# Variants of a minibinder against a Bacteroidota cyclic nucleotide-binding domain protein

The binder covered a largely helical surface on its target, a cyclic nucleotide-binding domain-containing protein from Bacteroidota. This surface comprised a hydrophobic patch bordered by charged side chains and an adjoining region around a tryptophan. The second helix of the 66-residue minibinder ran across both, while the first covered one edge of the patch.

Target sequence: MIGVAEKLAKGYDMVLSHEAVRELDSILIRKTYPKETVVLNLHEVCTDMYIVETGMVRQFYYKDGRDISEHFSCEGDVVFCIESLFLKEPTTLLMETIEPSVIYHLNYSQFQQLCDRYTDINRLYRRIVEQDLIVSQRKADSWRFESARERYERFCLEYPEAARRASVAHIATYLLMTPETLSRVRSGIL

Starting binder sequence: GITNADIVREARRRHQERMARLDDAAEASGFDSEDGQERYEFAAQQDYHTYLHDLFHAILVKMINN

Folding the sequences together gives this model.
Amino acid sequence: MIGVAEKLAKGYDMVLSHEAVRELDSILIRKTYPKETVVLNLHEVCTDMYIVETGMVRQFYYKDGRDISEHFSCEGDVVFCIESLFLKEPTTLLMETIEPSVIYHLNYSQFQQLCDRYTDINRLYRRIVEQDLIVSQRKADSWRFESARERYERFCLEYPEAARRASVAHIATYLLMTPETLSRVRSGIL
Amino acid sequence: GITNADIVREARRRHQERMARLDDAAEASGFDSEDGQERYEFAAQQDYHTYLHDLFHAILVKMINN
């Protein structure tokens, strides 16, 4: 059974030195959450990166009194609210579990200290940022002329686990469509 | 040097400027139809993701240059 740091690195096609694994594991704090539990709320300042060990979380914001899903993360994913983390400001992007979850908290300041000391940890951090860049680019691609079916098919490619595991309601807010429309697309009617 | 906070502030400023122009364009064209409202919502979400992309791109460039 491999530890959290080694598993994380493997997910980014990396192998860390034994010492780097030990040091990174030493700063992780394991927390267990029931389903539908807020991990980071509106008035809180984000100080951690989060590693999902089991379960699923979504990041969401409010618009006109409705919550809108922005991102879904599951096993092996690293999550953080970049604006709050870097500005040290209360977050406008909330994070909650949508399944019972085990999440490791990785204090950003402590992580940066390890990045300064260990070249392989710093390279892992770069890989994490590179993955976020790729994801953000794909999300920034225009949806303007895509049909509801095309938007859902794209979602399934980008979020295969959320397509299986997340509720119709949460997925629909991400896709900017009604739950009824999404149900019709998923069933093959649209 | 330029900090991660500086990067976020600049990207946020550009995002806010683009959103202000989008809002102005929506008001000028009228977006009280269902189709017009949908187009605005997609454009707004598109710009938010462009903003995030700009953030990660600048952070990555900073990491490479340091």
């Amino acid at each position: 059974m491999i530890g959290v740091a080694e598993k994380l690195a493997k997910g980014y096609d990396m192998v860390l030195s034994h010492e780097a694994v030990r040091e990174l594991d030493s700063i992780l704090i394991r927390k267990t959450y029931p389903k539908e539990t807020v991990v980071l709320n509106l008035h809180e300042v984000c100080t951690d990166m989060y590693i999902v060990e089991t379960g699923m979380v979504r990041q969401f914001y409010y618009k006109d009194g409705r919550d809108i899903s922005e991102h879904f993360s599951c096993e092996g994913d690293v999550v953080f609210c970049i604006e709050s983390l870097f500005l040290k400001e209360p977050t406008t992007l909330l994070m909650e579990t949508i399944e019972p979850s085990v999440i490791y908290h990785l204090n950003y300041s402590q992580f940066q200290q390890l990045c300064d000391r260990y070249t392989d940890i710093n390279r892992l951090y770069r890989r994490i940022v590179e993955q976020d860049l790729i994801v953000s680019q794909r999300k920034a691609d225009s949806w303007r002329f895509e049909s509801a079916r095309e938007r859902y098919e794209r979602f399934c490619l980008e979020y295969p686990e959320a397509a299986r595991r997340a509720s119709v309601a949460h997925i629909a807010t991400y896709l900017l469509m009604t739950p009824e429309t999404l149900s019709r697309v998923r069933s093959g009617i649209l | 040097g330029i900090t991660n906070a500086d990067i976020v502030r600049e990207a946020r400023r550009r995002h806010q400027e683009r959103m202000a122009r989008l809002d102005d364009a929506a008001e000028a064209s009228g977006f009280d139809s269902e189709d017009g409202q949908e187009r605005y919502e997609f454009a707004a979400q598109q710009d938010y993701h462009t903003y995030l992309h700009d953030l990660f791109h600048a952070i990555l460039v900073k990491m490479i240059n340091n």

All structures and binding changes described here are computational predictions, not experimental observations. Each variant was made from, and compared with, the best design so far, termed the incumbent.

## 1. Y40P and L52F

Together, Y40P and L52F in helix 2 left predicted binding about the same, and neither was kept. Tyr40 had only grazed target Lys63, and proline had no steady partner. Phe52 rested against target Ile82, which leucine had merely brushed. Elsewhere, binder Glu38 gained a salt bridge to target Arg144, but the added contacts brought no net benefit.

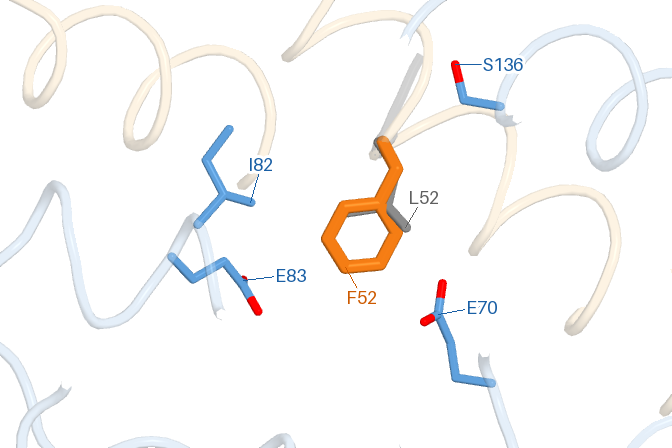
L52F is shown with target Glu70, Ile82, Glu83 and Ser136, with the old side chain gray, the new one orange and target residues blue. Only one of the repeated predictions is pictured each time, with dashes for its possible hydrogen bonds; the text follows the consensus of the predictions, so the two can differ.

## 2. R9Q

R9Q in helix 1 was predicted to weaken binding and was discarded. Both arginine and glutamine lay against target Leu87, so the contacts did not explain the result. One possibility is that the positive charge complemented the acidic target residues on this edge, Glu83 and Glu89.

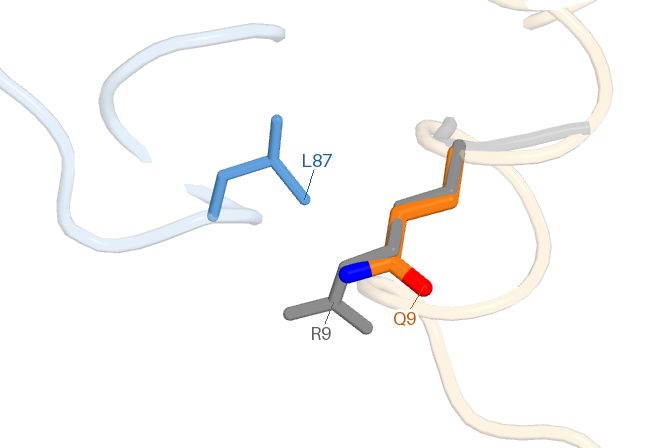
R9Q is shown beside target Leu87.

## 3. Y51L and F56Y

With Y51L and F56Y in helix 2, the modelled interaction became much weaker, and the starting design remained the incumbent. Tyr51 had leaned on target Glu83 and hydrogen-bonded to it, whereas leucine, which has no hydroxyl, hardly reached it. Tyr56 kept most of phenylalanine's contacts in the hydrophobic patch, exchanging target Val129 for Ser136. Either the lost hydrogen bond or a new hydroxyl in nonpolar surroundings could have been costly; this variant alone could not separate them.

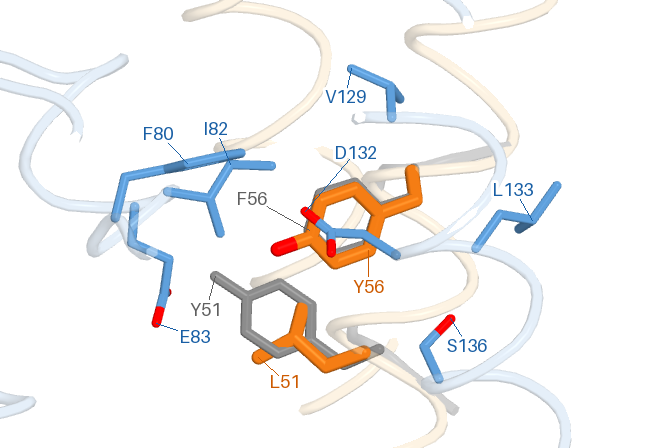
Y51L and F56Y are shown with target Phe80, Ile82, Glu83, Val129 and Ser136.

## 4. L55M and F56Q

The helix 2 pair L55M and F56Q made little difference to predicted binding and was not retained. Met55 met target Ile82 more loosely than leucine had. Gln56 gave up target Phe80 and Val129 but stayed against Ile82, Asp132 and Leu133 and formed a hydrogen bond to Ser136, as did binder His53. These polar interactions may have offset the lost hydrophobic contact.

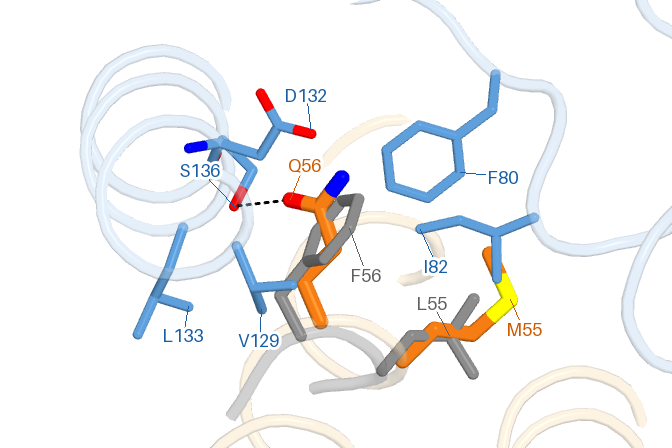
L55M and F56Q are shown among target Phe80, Ile82, Asp132, Leu133 and Ser136.

## 5. F42N and I59L

Combining F42N and I59L in helix 2 was predicted to improve binding, and this variant became the incumbent. Phe42 had lain against target Trp143, Arg151 and Leu176, which asparagine only skimmed. Leu59 kept isoleucine's contacts with target Phe86 and Val129 and reached Phe80 in place of Ile82. Binder Gln45 also gained a hydrogen bond to target Tyr61, while binder Gln46 and His49 met target Arg144 and Trp143, respectively. Leucine's shape may have suited the patch, or the smaller residue 42 may have let its neighbours settle closer, but neither mutation was tested alone.

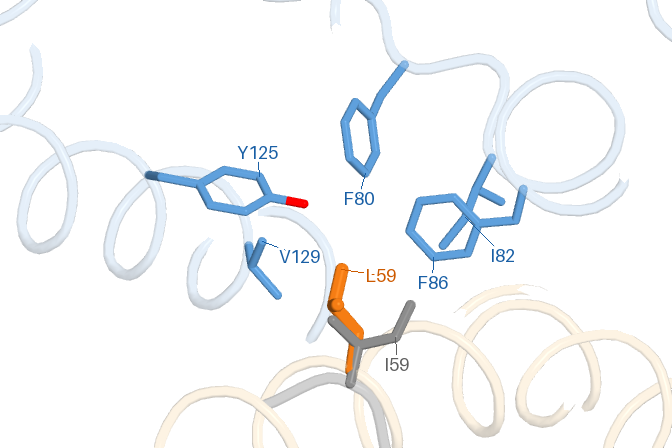
I59L is shown with target Phe80, Ile82, Phe86, Tyr125 and Val129.

## 6. E41Q and L52S

The modelled interaction was essentially unchanged by E41Q and L52S in helix 2, so the incumbent stood. Neutral Gln41 lost the salt bridge to target Arg66, and the short Ser52 scarcely reached target Glu70, on which leucine had rested in the incumbent. Binder Gln46 gained a hydrogen bond to the backbone of target Trp143. The lost contacts were presumably minor or compensated.

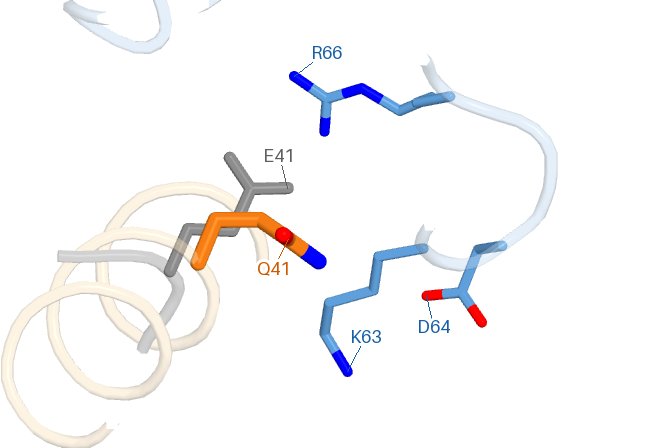
E41Q is shown near target Lys63, Asp64 and Arg66.

## 7. F56Y

On its own, F56Y had no appreciable effect on predicted binding and was not carried forward. Tyrosine preserved the contacts with target Phe80, Ile82, Asp132 and Leu133 and added Val129. This tolerance of the hydroxyl pointed to Y51L as the likelier cause of the large loss in variant 3, although the two variants had different parents.

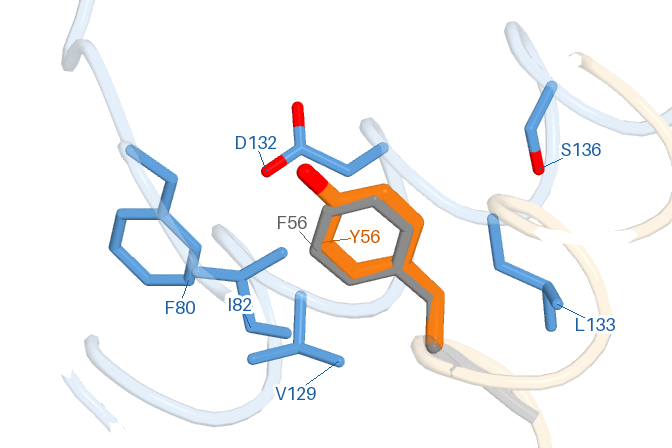
F56Y is shown among target Phe80, Ile82, Val129, Asp132 and Leu133.

## 8. N4S and L59M

A variant carrying N4S in helix 1 and L59M in helix 2 was expected to bind about as well as the incumbent, which was retained. Ser4 lost asparagine's hydrogen bond to target Tyr108 and most of its contact with Phe86, and binder Val8 and Arg9 also shed contacts. The longer Met59 kept leucine's partners and added target Ile82, Tyr108 and Tyr125. Gains on one helix may have balanced losses on the other.

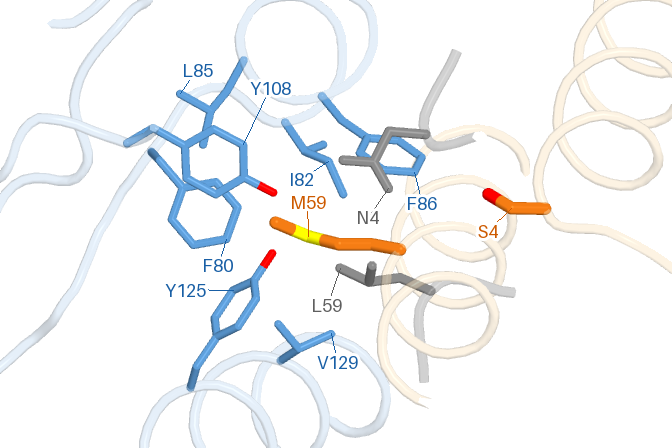
N4S and L59M are shown with target Phe80, Ile82, Phe86, Tyr108 and Tyr125.

## 9. V8W

V8W in helix 1 was predicted to impair binding and was rejected. Valine had fitted against target Glu83, Phe86 and Leu87, and tryptophan kept only Phe86 and Leu87. Binder Asn4 also lost its hold on target Phe86 and Tyr108, and binder Arg12 lost its salt bridge to target Glu83. The bulky indole probably displaced helix 1 from its close fit.

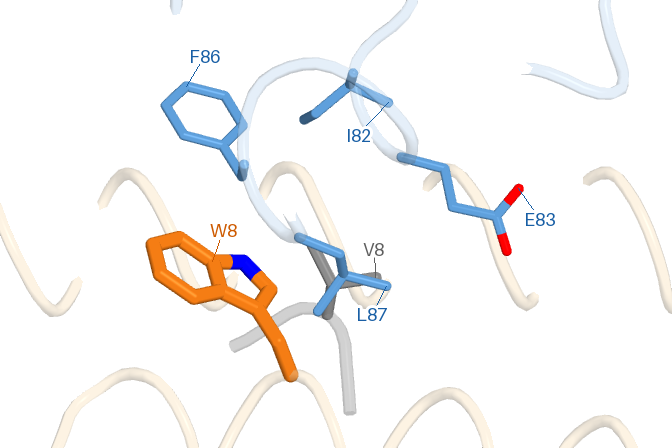
V8W is shown beside target Ile82, Glu83, Phe86 and Leu87.

## 10. E38K

The charge reversal E38K in helix 2 left the modelled interaction about as strong as before and was not adopted. Glutamate had made only glancing contact with target Arg151, and lysine found no lasting partner. The position was probably too peripheral for its charge to matter much.

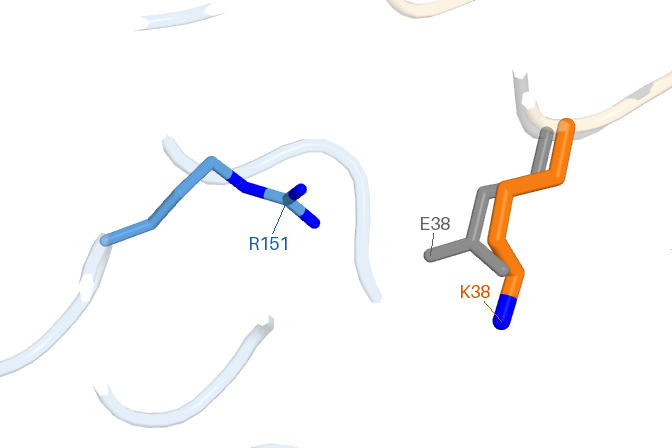
E38K is shown near target Arg151.

## 11. F56R and M63W

Introducing F56R and M63W into helix 2 was predicted to weaken binding greatly, and both were dropped. Arg56 formed a salt bridge with target Glu70 and still touched Ile82, but it left Phe80, Asp132 and Leu133 and approached the positively charged Lys139. Trp63 kept methionine's contacts with target Tyr125, Arg126 and Val129 and added Phe86. Binder Asn4, Arg12 and Gln46 also lost polar interactions. Vacating the patch and juxtaposing like charges were plausible causes, although tryptophan's bulk could have contributed.

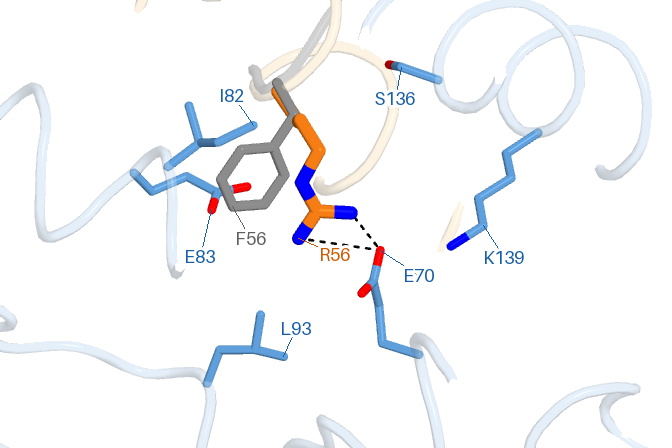
F56R is shown with target Glu70, Ile82, Ser136 and Lys139, with the old binder superimposed on the new pose.

## 12. L55K and L60W

The variant with L55K and L60W in helix 2 was expected to be a much weaker binder and was set aside. In the incumbent, Leu55 had rested on target Ile82, and Leu60 on target Arg126 and Glu130. The variant could not be placed reliably on the target, so its contacts were unknown. A charge beside the hydrophobic patch or crowding by tryptophan might have been responsible.

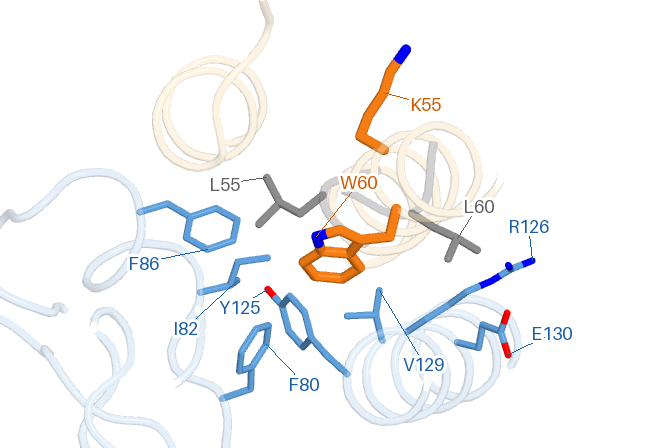
L55K and L60W are shown with target Ile82, Arg126, Val129 and Glu130, with the variant superimposed on the incumbent's pose.

## 13. F31D and L55I

The modelled interaction grew stronger with F31D in a loop and L55I in helix 2, and both passed into the new incumbent. Residue 31 had no stable target contact before or after, and Ile55 lay against target Ile82 as leucine had. Binder Asn42 gained contact with target Trp143, while binder Leu52 lost target Glu70. These small shifts did not clearly explain the gain. A better fit of the β-branched isoleucine and an indirect effect of the more polar loop both remained possible.

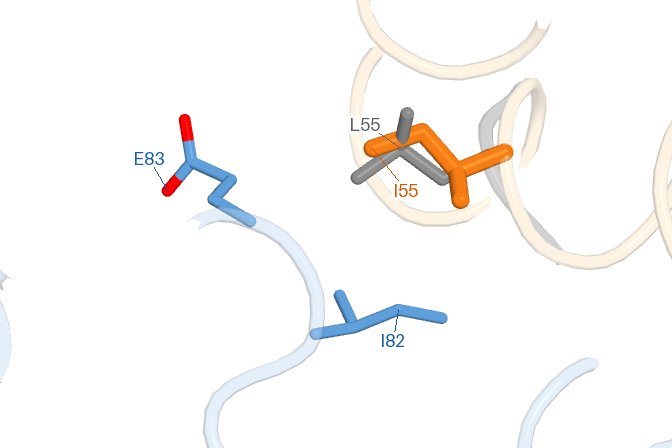
L55I is shown beside target Ile82 and Glu83.

## 14. L60V

Predicted binding stayed about level with L60V in helix 2, and leucine was kept. Valine lost target Arg126, retained Glu130 and picked up Val129 and Leu133. A smaller aliphatic side chain apparently found comparable contacts in the same area.

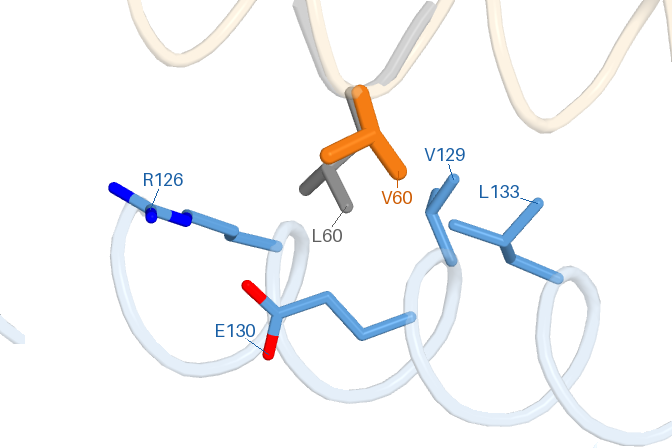
L60V is shown with target Arg126, Val129, Glu130 and Leu133.

## 15. Q46A

Q46A in helix 2 was predicted to strengthen binding and was accepted. Alanine lay against target Trp143 and Arg144, as glutamine had. Binder Thr50 gained a hydrogen bond to target Arg144, and binder Phe56 regained contact with target Val129. The small, helix-favouring side chain may have given the target arginine room to reach its new partner.

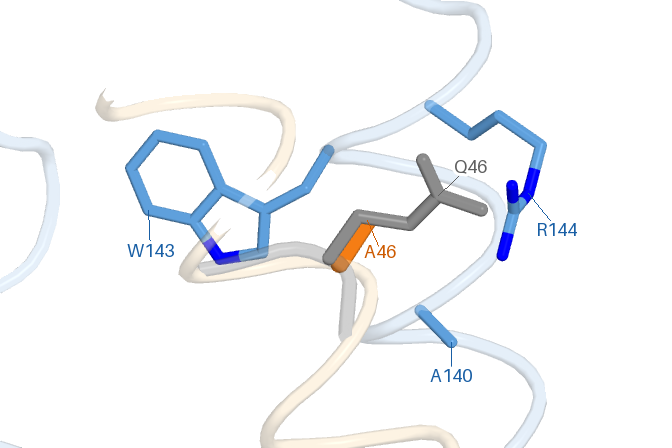
Q46A is shown with target Ala140, Trp143 and Arg144.

## The final design and the target's preferences

The best design overall was variant 15, which carried F31D, F42N, Q46A, L55I and I59L. It was expected to be a much stronger binder than the starting design.

Final binder sequence: GITNADIVREARRRHQERMARLDDAAEASGDDSEDGQERYENAAQADYHTYLHDIFHALLVKMINN

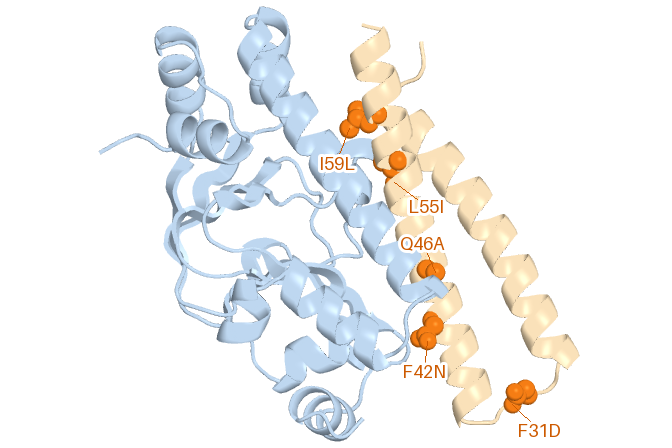
The final complex is shown with the target pale blue, the binder pale orange and the side chains that differ from the start as orange spheres.

The predictions favoured uncharged, mostly hydrophobic side chains over the target patch formed by Phe80, Ile82, Phe86, Val129 and Leu133. Binder Ile55, Phe56, Leu59 and Met63 covered it, with Leu60 at its border. Tyrosine at 56 and valine at 60 were tolerated, as were glutamine at 56 and methionine at 55 or 59 within paired mutations. The pairs that combined a positive charge at 55 or 56 with tryptophan at 60 or 63 were strongly disfavoured.

At the acidic edge, the predictions favoured a compact Val8, arginine at 9 and a hydrogen-bonding Tyr51 on the binder, whose Arg12 paired with target Glu83 and Glu89. Around target Trp143 and Arg144, they favoured a small alanine at binder position 46 and did not require an aromatic residue at 42. The changes they advised avoiding were added bulk at 8, loss of the charge at 9, positive charge combined with bulk over the hydrophobic patch and, probably, loss of the tyrosine at 51.